A lysine on one strand of the target, a BRO-N domain-containing protein from Oscillospiraceae, lay within reach of both chains of the starting antibody Fv. Binding was never measured in this work, and every structure and outcome described here was computed.

Target sequence: MDYAARARRNISTDDLLQIASRVHSCSYGRNSIRSLDAEGDRWIVFADICKALGYKNPNHESKKVDPEEKRKLDIGLKNTLAVCINRRGLLRFSLFANKRDAADFQKWADKEIFGKGADTQ

Starting Fv: VH: EVQLVESGGDLVKPGGSLKLSCAASGFTFSSYTMSWVRQTPDKRLEWVATISFIGLNKYYPDSVKGRFTISRDNAKNTLYLQMSSLKSEDSAMYYCARADPGDELVFAYWGQGTLVTVSA VL: DIVMTQSPSSLTVTAGEKVTMSCTSSQSLYNDYQFDDGLTWYQQKPGQPPKVLIYWASIRYSGVPDRFTGSGSGTDFTLTISSVQAEDLAVYYCQNGAYRPLTFGGGTKLELK

Backbone model:
Amino acid sequence: MDYAARARRNISTDDLLQIASRVHSCSYGRNSIRSLDAEGDRWIVFADICKALGYKNPNHESKKVDPEEKRKLDIGLKNTLAVCINRRGLLRFSLFANKRDAADFQKWADKEIFGKGADTQ
Amino acid sequence: EVQLVESGGDLVKPGGSLKLSCAASGFTFSSYTMSWVRQTPDKRLEWVATISFIGLNKYYPDSVKGRFTISRDNAKNTLYLQMSSLKSEDSAMYYCARADPGDELVFAYWGQGTLVTVSA
Amino acid sequence: DIVMTQSPSSLTVTAGEKVTMSCTSSQSLYNDYQFDDGLTWYQQKPGQPPKVLIYWASIRYSGVPDRFTGSGSGTDFTLTISSVQAEDLAVYYCQNGAYRPLTFGGGTKLELK
């Protein structure tokens, strides 16, 4: 909960509801995939992608994503940010990945996360 | 070009209050996380406050929590720091800082600062 | 809170020399959500605000000369200037940019003979 520090001032119910509406969760098999809208774009939490695909070295995989296609964003973690990638970053990541499951994930995300504009709000 | 101009620094007595302002221009203010960072007379840097771009997430270290309030007015492109119960250890140059768009914990642009002196 | 410790507190060198300065953190700056070490280096020239040099331990910010190199991981980090120039006279700060509260080292002052 990223509002713990703010809440020296106790977080209001309205603030909690607004935070929850920013981060959306979709199921990919047994894995929960978090995404959010920010800066006019839609972003997927990269740690969730790595977990879903079983990547052993997420640091190495993160470095393959162009700096312009990733952001460290506030997703409600108490004291840190999360690396997130946009639609283009995921597409490029999946094209250079040497794994069929990355391509399957990219196609799923393109439909279920990036293809669901205002309807997921 | 990015410009950050702080104002409102003054000489105040212990226990006093002060409100700092930072006027921002040259970028879309409402899209960026903003912070206050201070530099004490011994040249140490201390993070003071951060406010997210939508204004809902505010963060403070324990040293100022409960005494300082960060706020923003996105319509006026202005960042604020309301300081109360000021102590001598709050004497510092107060900088307004804009986060890097790729990492909100990196202070990419800094203003020139406004000086706060707390003295009896 | 993560304590950032810099050494040495000051250096005096001749222009053209290679300099190395150290920053250590009381806890690892690597985390599972960032996949990088959240270590930032700033340069503050006399009479100026700090200016970002290096982020994520080793990535030069836009416009920073190649002579500045950040290295290290976990808790031990180094800033290297391969050939010091006159305009490099400054105080250099490291910052924990991985976890709040954000904390700074005490600085390393670089002076030229």
């Amino acid at each position: 909960m990223d509002y713990a520090a703010r809440a020296r001032r106790n977080i209001s119910t309205d603030d909690l509801l607004q935070i929850a509406s920013r981060v959306h969760s979709c199921s990919y098999g047994r894995n929960s995939i978090r995404s959010l809208d920010a800066e006019g774009d839609r972003w997927i939490v990269f740690a969730d992608i790595c977990k879903a695909l079983g990547y052993k070295n997420p640091n190495h995989e993160s470095k393959k994503v162009d700096p312009e296609e990733k952001r460290k964003l506030d997703i409600g973690l108490k004291n840190t940010l999360a690396v997130c990638i946009n639609r283009r970053g995921l597409l490029r990541f999946s094209l250079f990945a040497n794994k069929r499951d990355a391509a399957d994930f990219q196609k799923w995300a393109d439909k279920e996360i990036f293809g669901k504009g205002a309807d997921t709000q | 070009e990015v410009q950050l101009v702080e104002s409102g620094g003054d000489l105040v007595k212990p226990g006093g209050s002060l409100k700092l302002s930072c006027a921002a221009s040259g970028f879309t203010f409402s899209s960026y996380t903003m912070s206050w960072v201070r530099q004490t007379p011994d040249k140490r840097l201390e993070w003071v406050a951060t406010i997210s771009f939508i204004g809902l997430n505010k963060y403070y270290p324990d040293s100022v929590k409960g005494r300082f309030t960060i706020s923003r007015d996105n319509a006026k492109n202005t960042l604020y720091l309301q300081m109360s119960s000021l102590k001598s250890e709050d004497s510092a140059m107060y900088y307004c800082a804009r986060a890097d768009p790729g990492d909100e914990l990196v202070f990419a642009y800094w203003g020139q600062g406004t000086l706060v002196t707390v003295s009896a | 809170d993560i304590v950032m410790t810099q050494s040495p507190s000051s250096l005096t060198v001749t222009a053209g020399e290679k300099v190395t300065m150290s920053c250590t953190s009381s806890q690892s700056l690597y985390n599972d959500y960032q996949f990088d070490d959240g270590l930032t280096w700033y340069q503050q020239k006399p009479g100026q605000p700090p200016k970002v040099l290096i982020y994520w331990a080793s990535i030069r910010y836009s416009g920073v000369p190649d002579r500045f190199t950040g290295s290290g991981s976990g808790t031990d980090f180094t800033l290297t200037i391969s050939s010091v120039q006159a305009e490099d006279l400054a105080v250099y700060y490291c910052q924990n940019g991985a976890y709040r509260p954000l904390t700074f080292g005490g600085g390393t002052k670089l002076e030229l003979k």

Numbering runs sequentially along each chain, without an antibody numbering scheme. Binder residues are marked VH or VL, and unmarked residues belong to the target.

That lysine, Lys72, formed a salt bridge with VH Asp103, paired its backbone with VH Gly102 and touched VL Gln34 and VL Trp56. CDR-H2 made hydrogen bonds to Asp74, while CDR-L1 and CDR-L3 held the loop around Thr80.

## Candidate 1

VH Y59F/VL D36Q was predicted to be deleterious relative to the starting design. The first change removed the hydroxyl of a tyrosine that hydrogen-bonded to Asp74, and the second neutralized an aspartate at the fringe of Lys63 and Lys72. Either could have cost polar attraction, but the variant could not be placed reliably on the target, so the cause remained open.

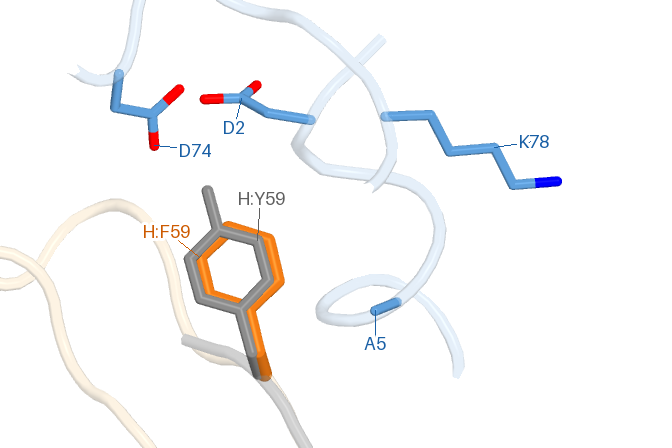
VH Y59F is laid onto the earlier design's pose near Asp74 and Lys78, with the old side chain gray, the new one orange and target residues blue. In every panel, a dashed line is a polar contact in that particular model; the text follows the consensus of the predictions, so the two can differ.

## Candidate 2

With VH P101K/VL Y99H, predicted affinity fell below that of the start. VH Pro101 had only grazed Glu39 and Arg71, whereas VL Tyr99 had rested against Thr80. A smaller, more polar histidine might have covered that threonine less well, though there was no dependable pose in which to check.

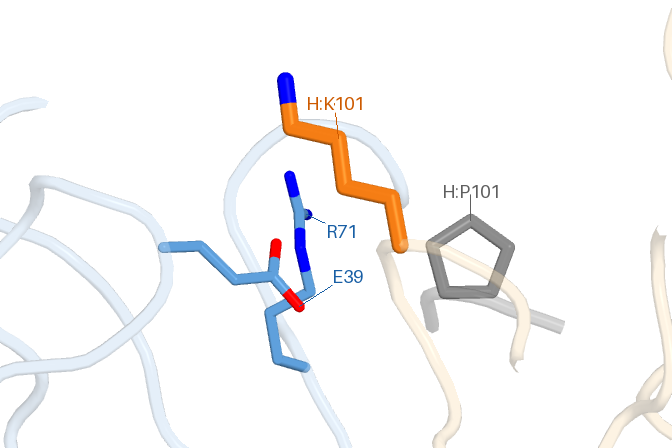
VH P101K is shown with Glu39 and Arg71.

## Candidate 3

VL F35L/A98P was predicted to bind more weakly than the start. VL Phe35 had lain against Phe46, Ala47, Pro58, Asn59 and Ser62, and leucine offers less surface than a ring. Proline restricts the backbone, through which VL Ala98 had bonded to Thr80. Both were plausible costs, but the modelled complex was too uncertain to confirm either.

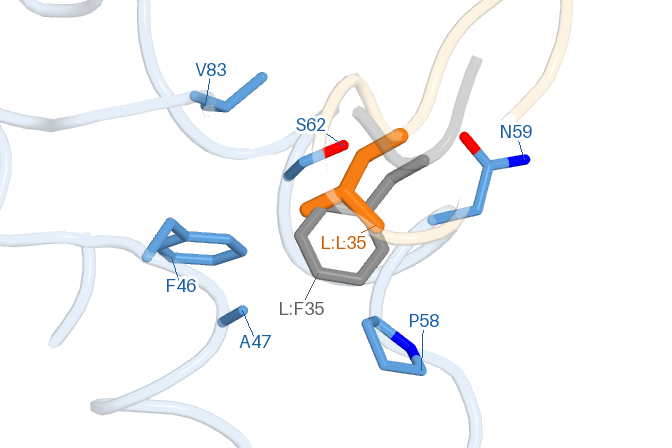
VL F35L is shown among Phe46, Ala47, Pro58, Asn59, Ser62 and Val83.

## Candidate 4

Predicted affinity rose with VH G55L/P101K, which replaced the start as the current lead. VH Gly55 had made no lasting contact, whereas leucine reached Val23, Asp74 and Ile75, covering a partly nonpolar patch. VH Lys101 formed a salt bridge with Glu39 and lay against Arg71. The pose also shifted, bringing VH Ser52 into a hydrogen bond with Asp74 and VH Ile54 onto Ala38.

The same lysine had been part of candidate 2, so the outcome depended on the accompanying change, and neither change here could take sole credit.

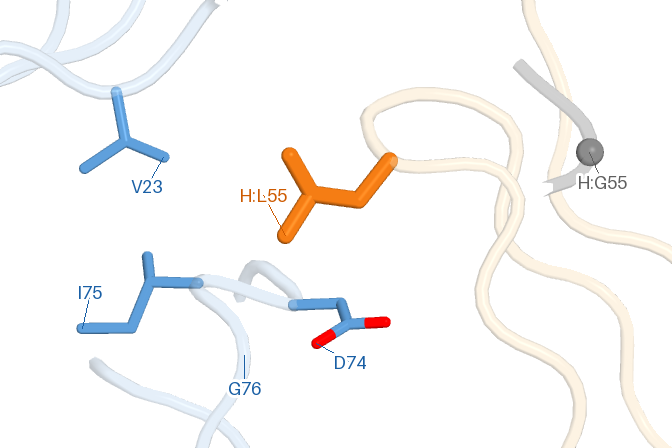
VH G55L is shown near Val23, Asp74 and Ile75, with the old binder laid onto the new pose.

## Candidate 5

VL N31Y/Y99N was predicted to be strongly deleterious compared with the new lead. Both original residues had touched Thr80, the asparagine through a hydrogen bond and the tyrosine through packing. No trustworthy pose emerged, but exchanging small and large side chains may have spoiled the fit around that loop.

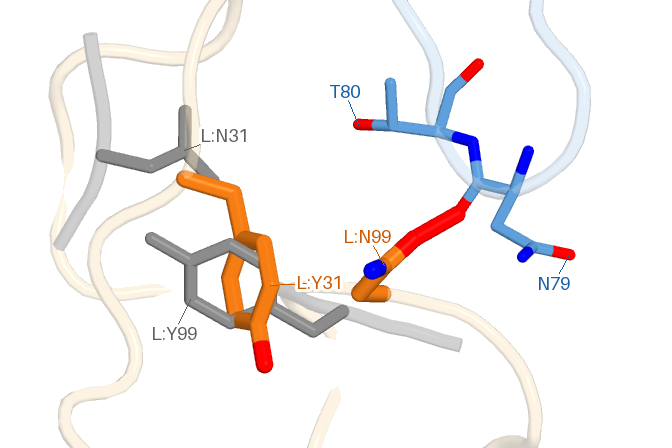
VL N31Y/Y99N is shown with Asn79 and Thr80.

## Candidate 6

VH G102S/VL F35Y was predicted to bind far more tightly, and both changes were carried forward. Serine preserved the backbone pairing with Lys72. Tyrosine kept a ring against Phe46, Pro58, Asn59 and Val83 while trading Ala47 for Ser62, which plausibly suited a nonpolar patch with a polar edge.

Elsewhere, VH Glu104 gained a backbone bond to Lys72 and contact with Asp74, and VL Asp36 bonded to Asn59. The salt bridge from VH Asp103 to Lys72 disappeared, as did the contact of VL Tyr99 with Thr80. The benefit may have come from this wider rearrangement, and it could not be assigned to one change.

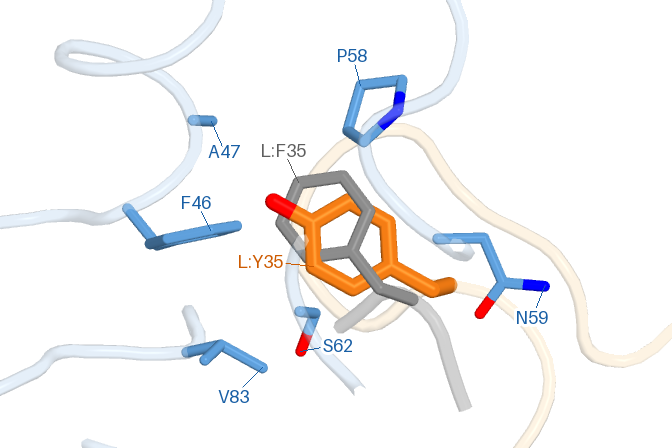
VL F35Y is shown with Phe46, Pro58, Asn59, Ser62 and Val83.

## Candidate 7

VH S31E/VL A98S was predicted to be beneficial and became the current lead. In CDR-H1, VH Ser31 had hydrogen-bonded to Glu39; the longer, negative glutamate paired with Arg22 instead. VL Ser98 retained the backbone bond to Thr80. VL Ile59 also met Pro67, while VH Ile54 left Ala38 and Leu73. The new salt bridge offered a plausible explanation, although the glutamate was never tested alone.

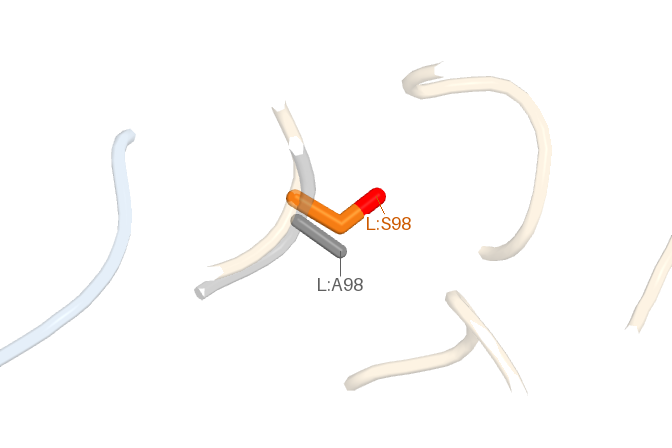
VL A98S is shown with no target residue close enough to be drawn.

## Candidate 8

Predicted affinity decreased sharply with VH L56R/D103Y. VH Leu56 had touched Asp15, but arginine lay against Gln18 and made no ion pair with that aspartate. VH Tyr103 still packed against Lys72, though without a complementary charge. The salt bridge from VH Glu31 to Arg22 broke and neighboring CDR-H2 contacts were rearranged, suggesting that the cost extended beyond the changed positions.

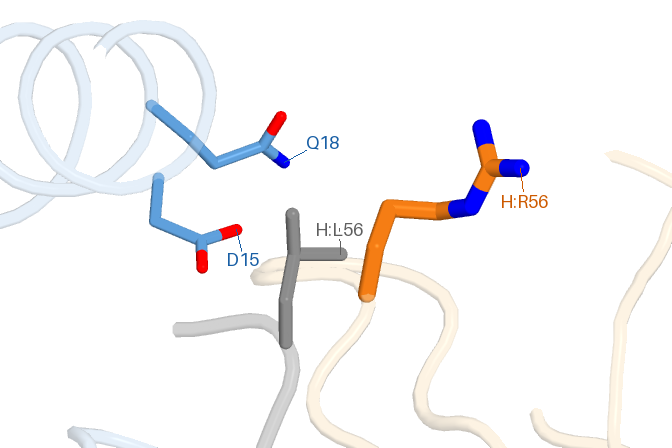
VH L56R is shown with Asp15 and Gln18.

## Candidate 9

VH Y59F/VL I59F was predicted to be roughly neutral and was not adopted. VH Phe59 lost the hydrogen bond to Asp74 but stayed against it, and VL Phe59 touched Pro67 as isoleucine had. The hydroxyl thus appeared dispensable in this setting, perhaps because VH Ser52 and VH Asn57 also bonded to Asp74.

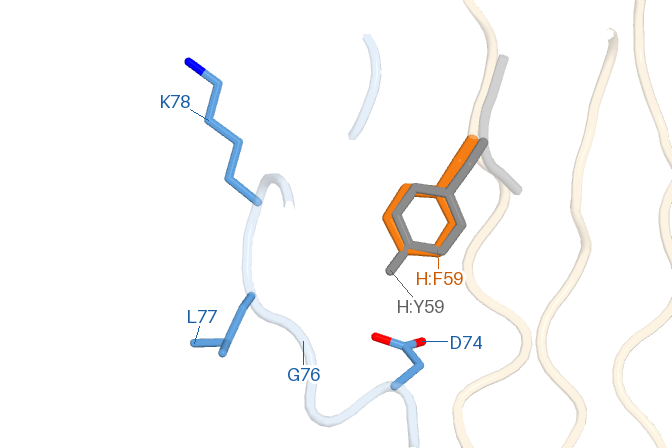
VH Y59F is shown with Asp74, Gly76, Leu77 and Lys78.

## Candidate 10

VH I54M/E104H was predicted to bind much more weakly than the current lead. Methionine kept Leu36 but exchanged Arg22 for Ala38. VH Glu104 had bonded to the backbones of Lys72 and Asp74 and packed against Leu73 and Leu81, whereas histidine merely brushed Lys72 and Leu81. Losing that anchor probably mattered, but the Arg22 salt bridge and the bond from VH Ser52 to Asp74 were lost too.

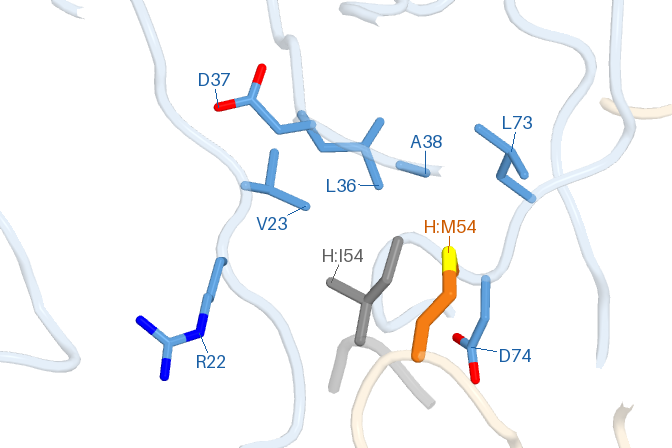
VH I54M is shown with Arg22, Leu36, Ala38 and their neighbors.

## Candidate 11

With VH F53W/S102Y, predicted affinity fell steeply. The direct contacts did not explain this: tryptophan still touched Arg22 and Ala38, and tyrosine kept the Lys72 backbone bond while adding contacts with Glu68 and Arg71. The larger rings may have displaced their neighbors, since VH Glu31 lost Arg22 and VH Glu104 gave up its Lys72 bond and approached the like charge of Asp74.

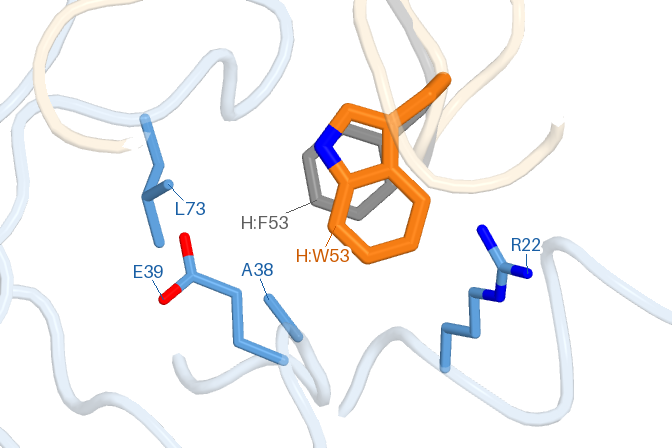
VH F53W is shown with Arg22, Ala38, Glu39 and Leu73.

## Candidate 12

VH L55S/N57K was predicted to be highly deleterious. Serine replaced the leucine's packing against Asp74 and Ile75 with a hydrogen bond to Asp74. Lysine bonded to the Gly76 backbone and, despite its charge, abandoned the asparagine's bond to Asp74. The new polar contacts apparently did not repay these losses. Again the Arg22 salt bridge broke, and VH Glu104 sat unfavorably close to Asp74.

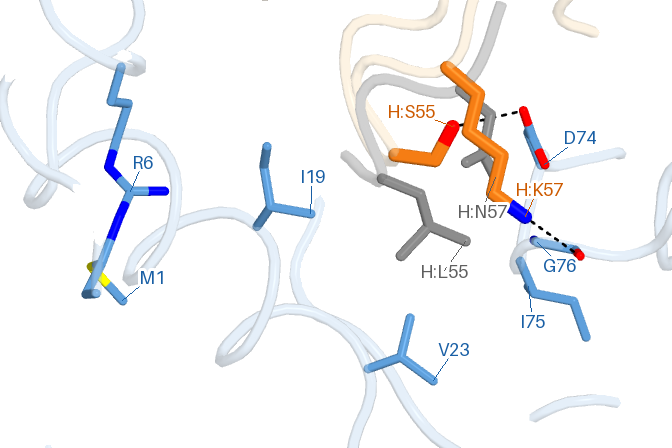
VH L55S/N57K is shown with Ile19, Val23, Asp74, Ile75 and Gly76.

## Candidate 13

A large decrease in predicted affinity followed VH I54L/S102L. Like methionine before it, VH Leu54 touched Leu36 and Ala38 but left Arg22, hinting that isoleucine's branching suited this spot. VH Leu102 lay against Arg71 without the Lys72 backbone bond that glycine, serine and even tyrosine had kept, so size alone did not account for that loss. VH Glu31 also parted from Arg22.

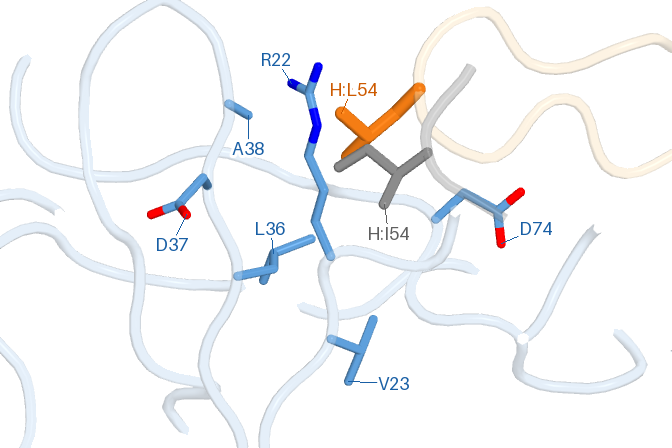
VH I54L is shown with Arg22, Val23, Leu36 and Ala38.

## Candidate 14

VH S30M/VL G38T left predicted affinity about unchanged, and the current lead stood. Both original residues had scarcely reached the target. Methionine now touched Gln18 and bonded through its backbone to Arg22, while threonine bonded to Lys72. VL Asp36 gained a salt bridge with Lys70, and VL Asn31 lost its packing against Thr80. Why the added contacts brought no benefit was unclear.

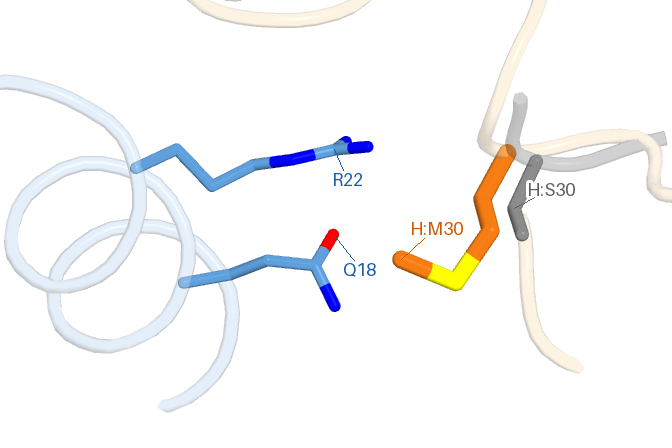
VH S30M is shown with Gln18 and Arg22.

## Candidate 15

VH K101H/VL I59V was predicted to bind far more weakly. Histidine kept the lysine's contacts and added others with Arg71, but being mostly uncharged, it probably complemented Glu39 less well. The shorter valine no longer held Pro67. VH Ile54 also left Arg22, and the charge of VH Glu104 approached that of Asp74, so several effects may have contributed.

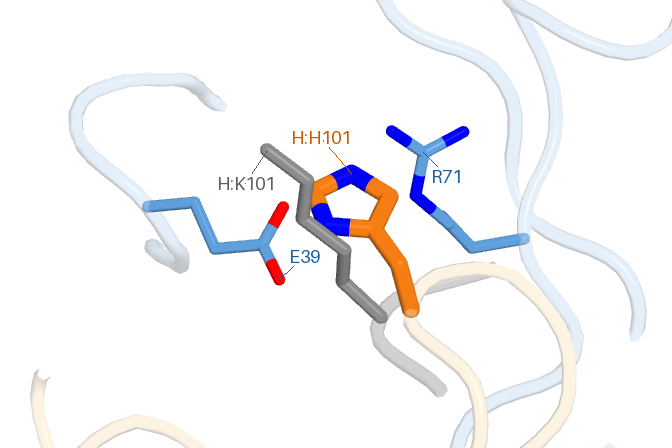
VH K101H is shown with Glu39 and Arg71.

## What the predictions favored

Candidate 7 was the best design overall and was predicted to bind far more tightly than the start. It carried VH S31E/G55L/P101K/G102S and VL F35Y/A98S.

Final Fv: VH: EVQLVESGGDLVKPGGSLKLSCAASGFTFSEYTMSWVRQTPDKRLEWVATISFILLNKYYPDSVKGRFTISRDNAKNTLYLQMSSLKSEDSAMYYCARADKSDELVFAYWGQGTLVTVSA VL: DIVMTQSPSSLTVTAGEKVTMSCTSSQSLYNDYQYDDGLTWYQQKPGQPPKVLIYWASIRYSGVPDRFTGSGSGTDFTLTISSVQAEDLAVYYCQNGSYRPLTFGGGTKLELK

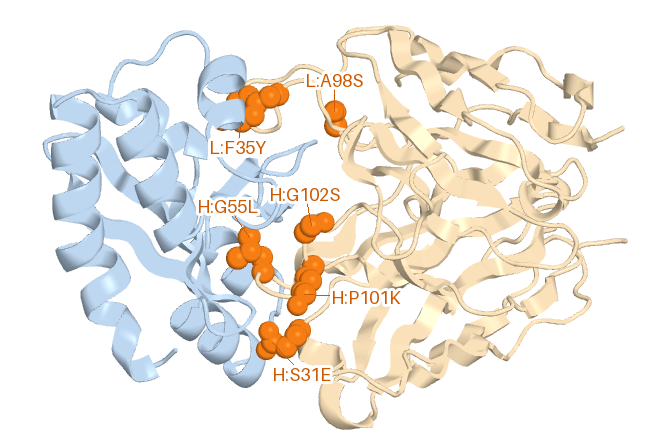
The final complex is shown with the target pale blue, the binder pale orange and the side chains that differ from the start as orange spheres.

At the center of the site, the predictions favored backbone pairing with Lys72 through VH Ser102 and VH Glu104, supported by VL Gln34, VL Asp37 and VL Trp56. On the VH side they favored complementary charges, with VH Glu31 facing Arg22 and VH Lys101 beside Glu39. Branched nonpolar residues at VH positions 54 and 55 covered Leu36 and Ile75, and small hydrogen-bond donors at VH positions 52 and 57 met Asp74. On the VL side, the preferred design placed aromatic rings at VL positions 33 and 35, near Ala47 and Phe46, and polar partners around Thr80.

The predictions disfavored candidates that put bulky residues at VH positions 102 to 104, replaced the aliphatic side chains of CDR-H2, or changed VL Asn31 or VL Tyr99. Because changes came in pairs, these position-level preferences remained inferences. The recurring features to avoid were a broken salt bridge to Arg22 and a carboxylate pressed toward Asp74, which accompanied weaker predicted binding even when the new side chains made contacts of their own.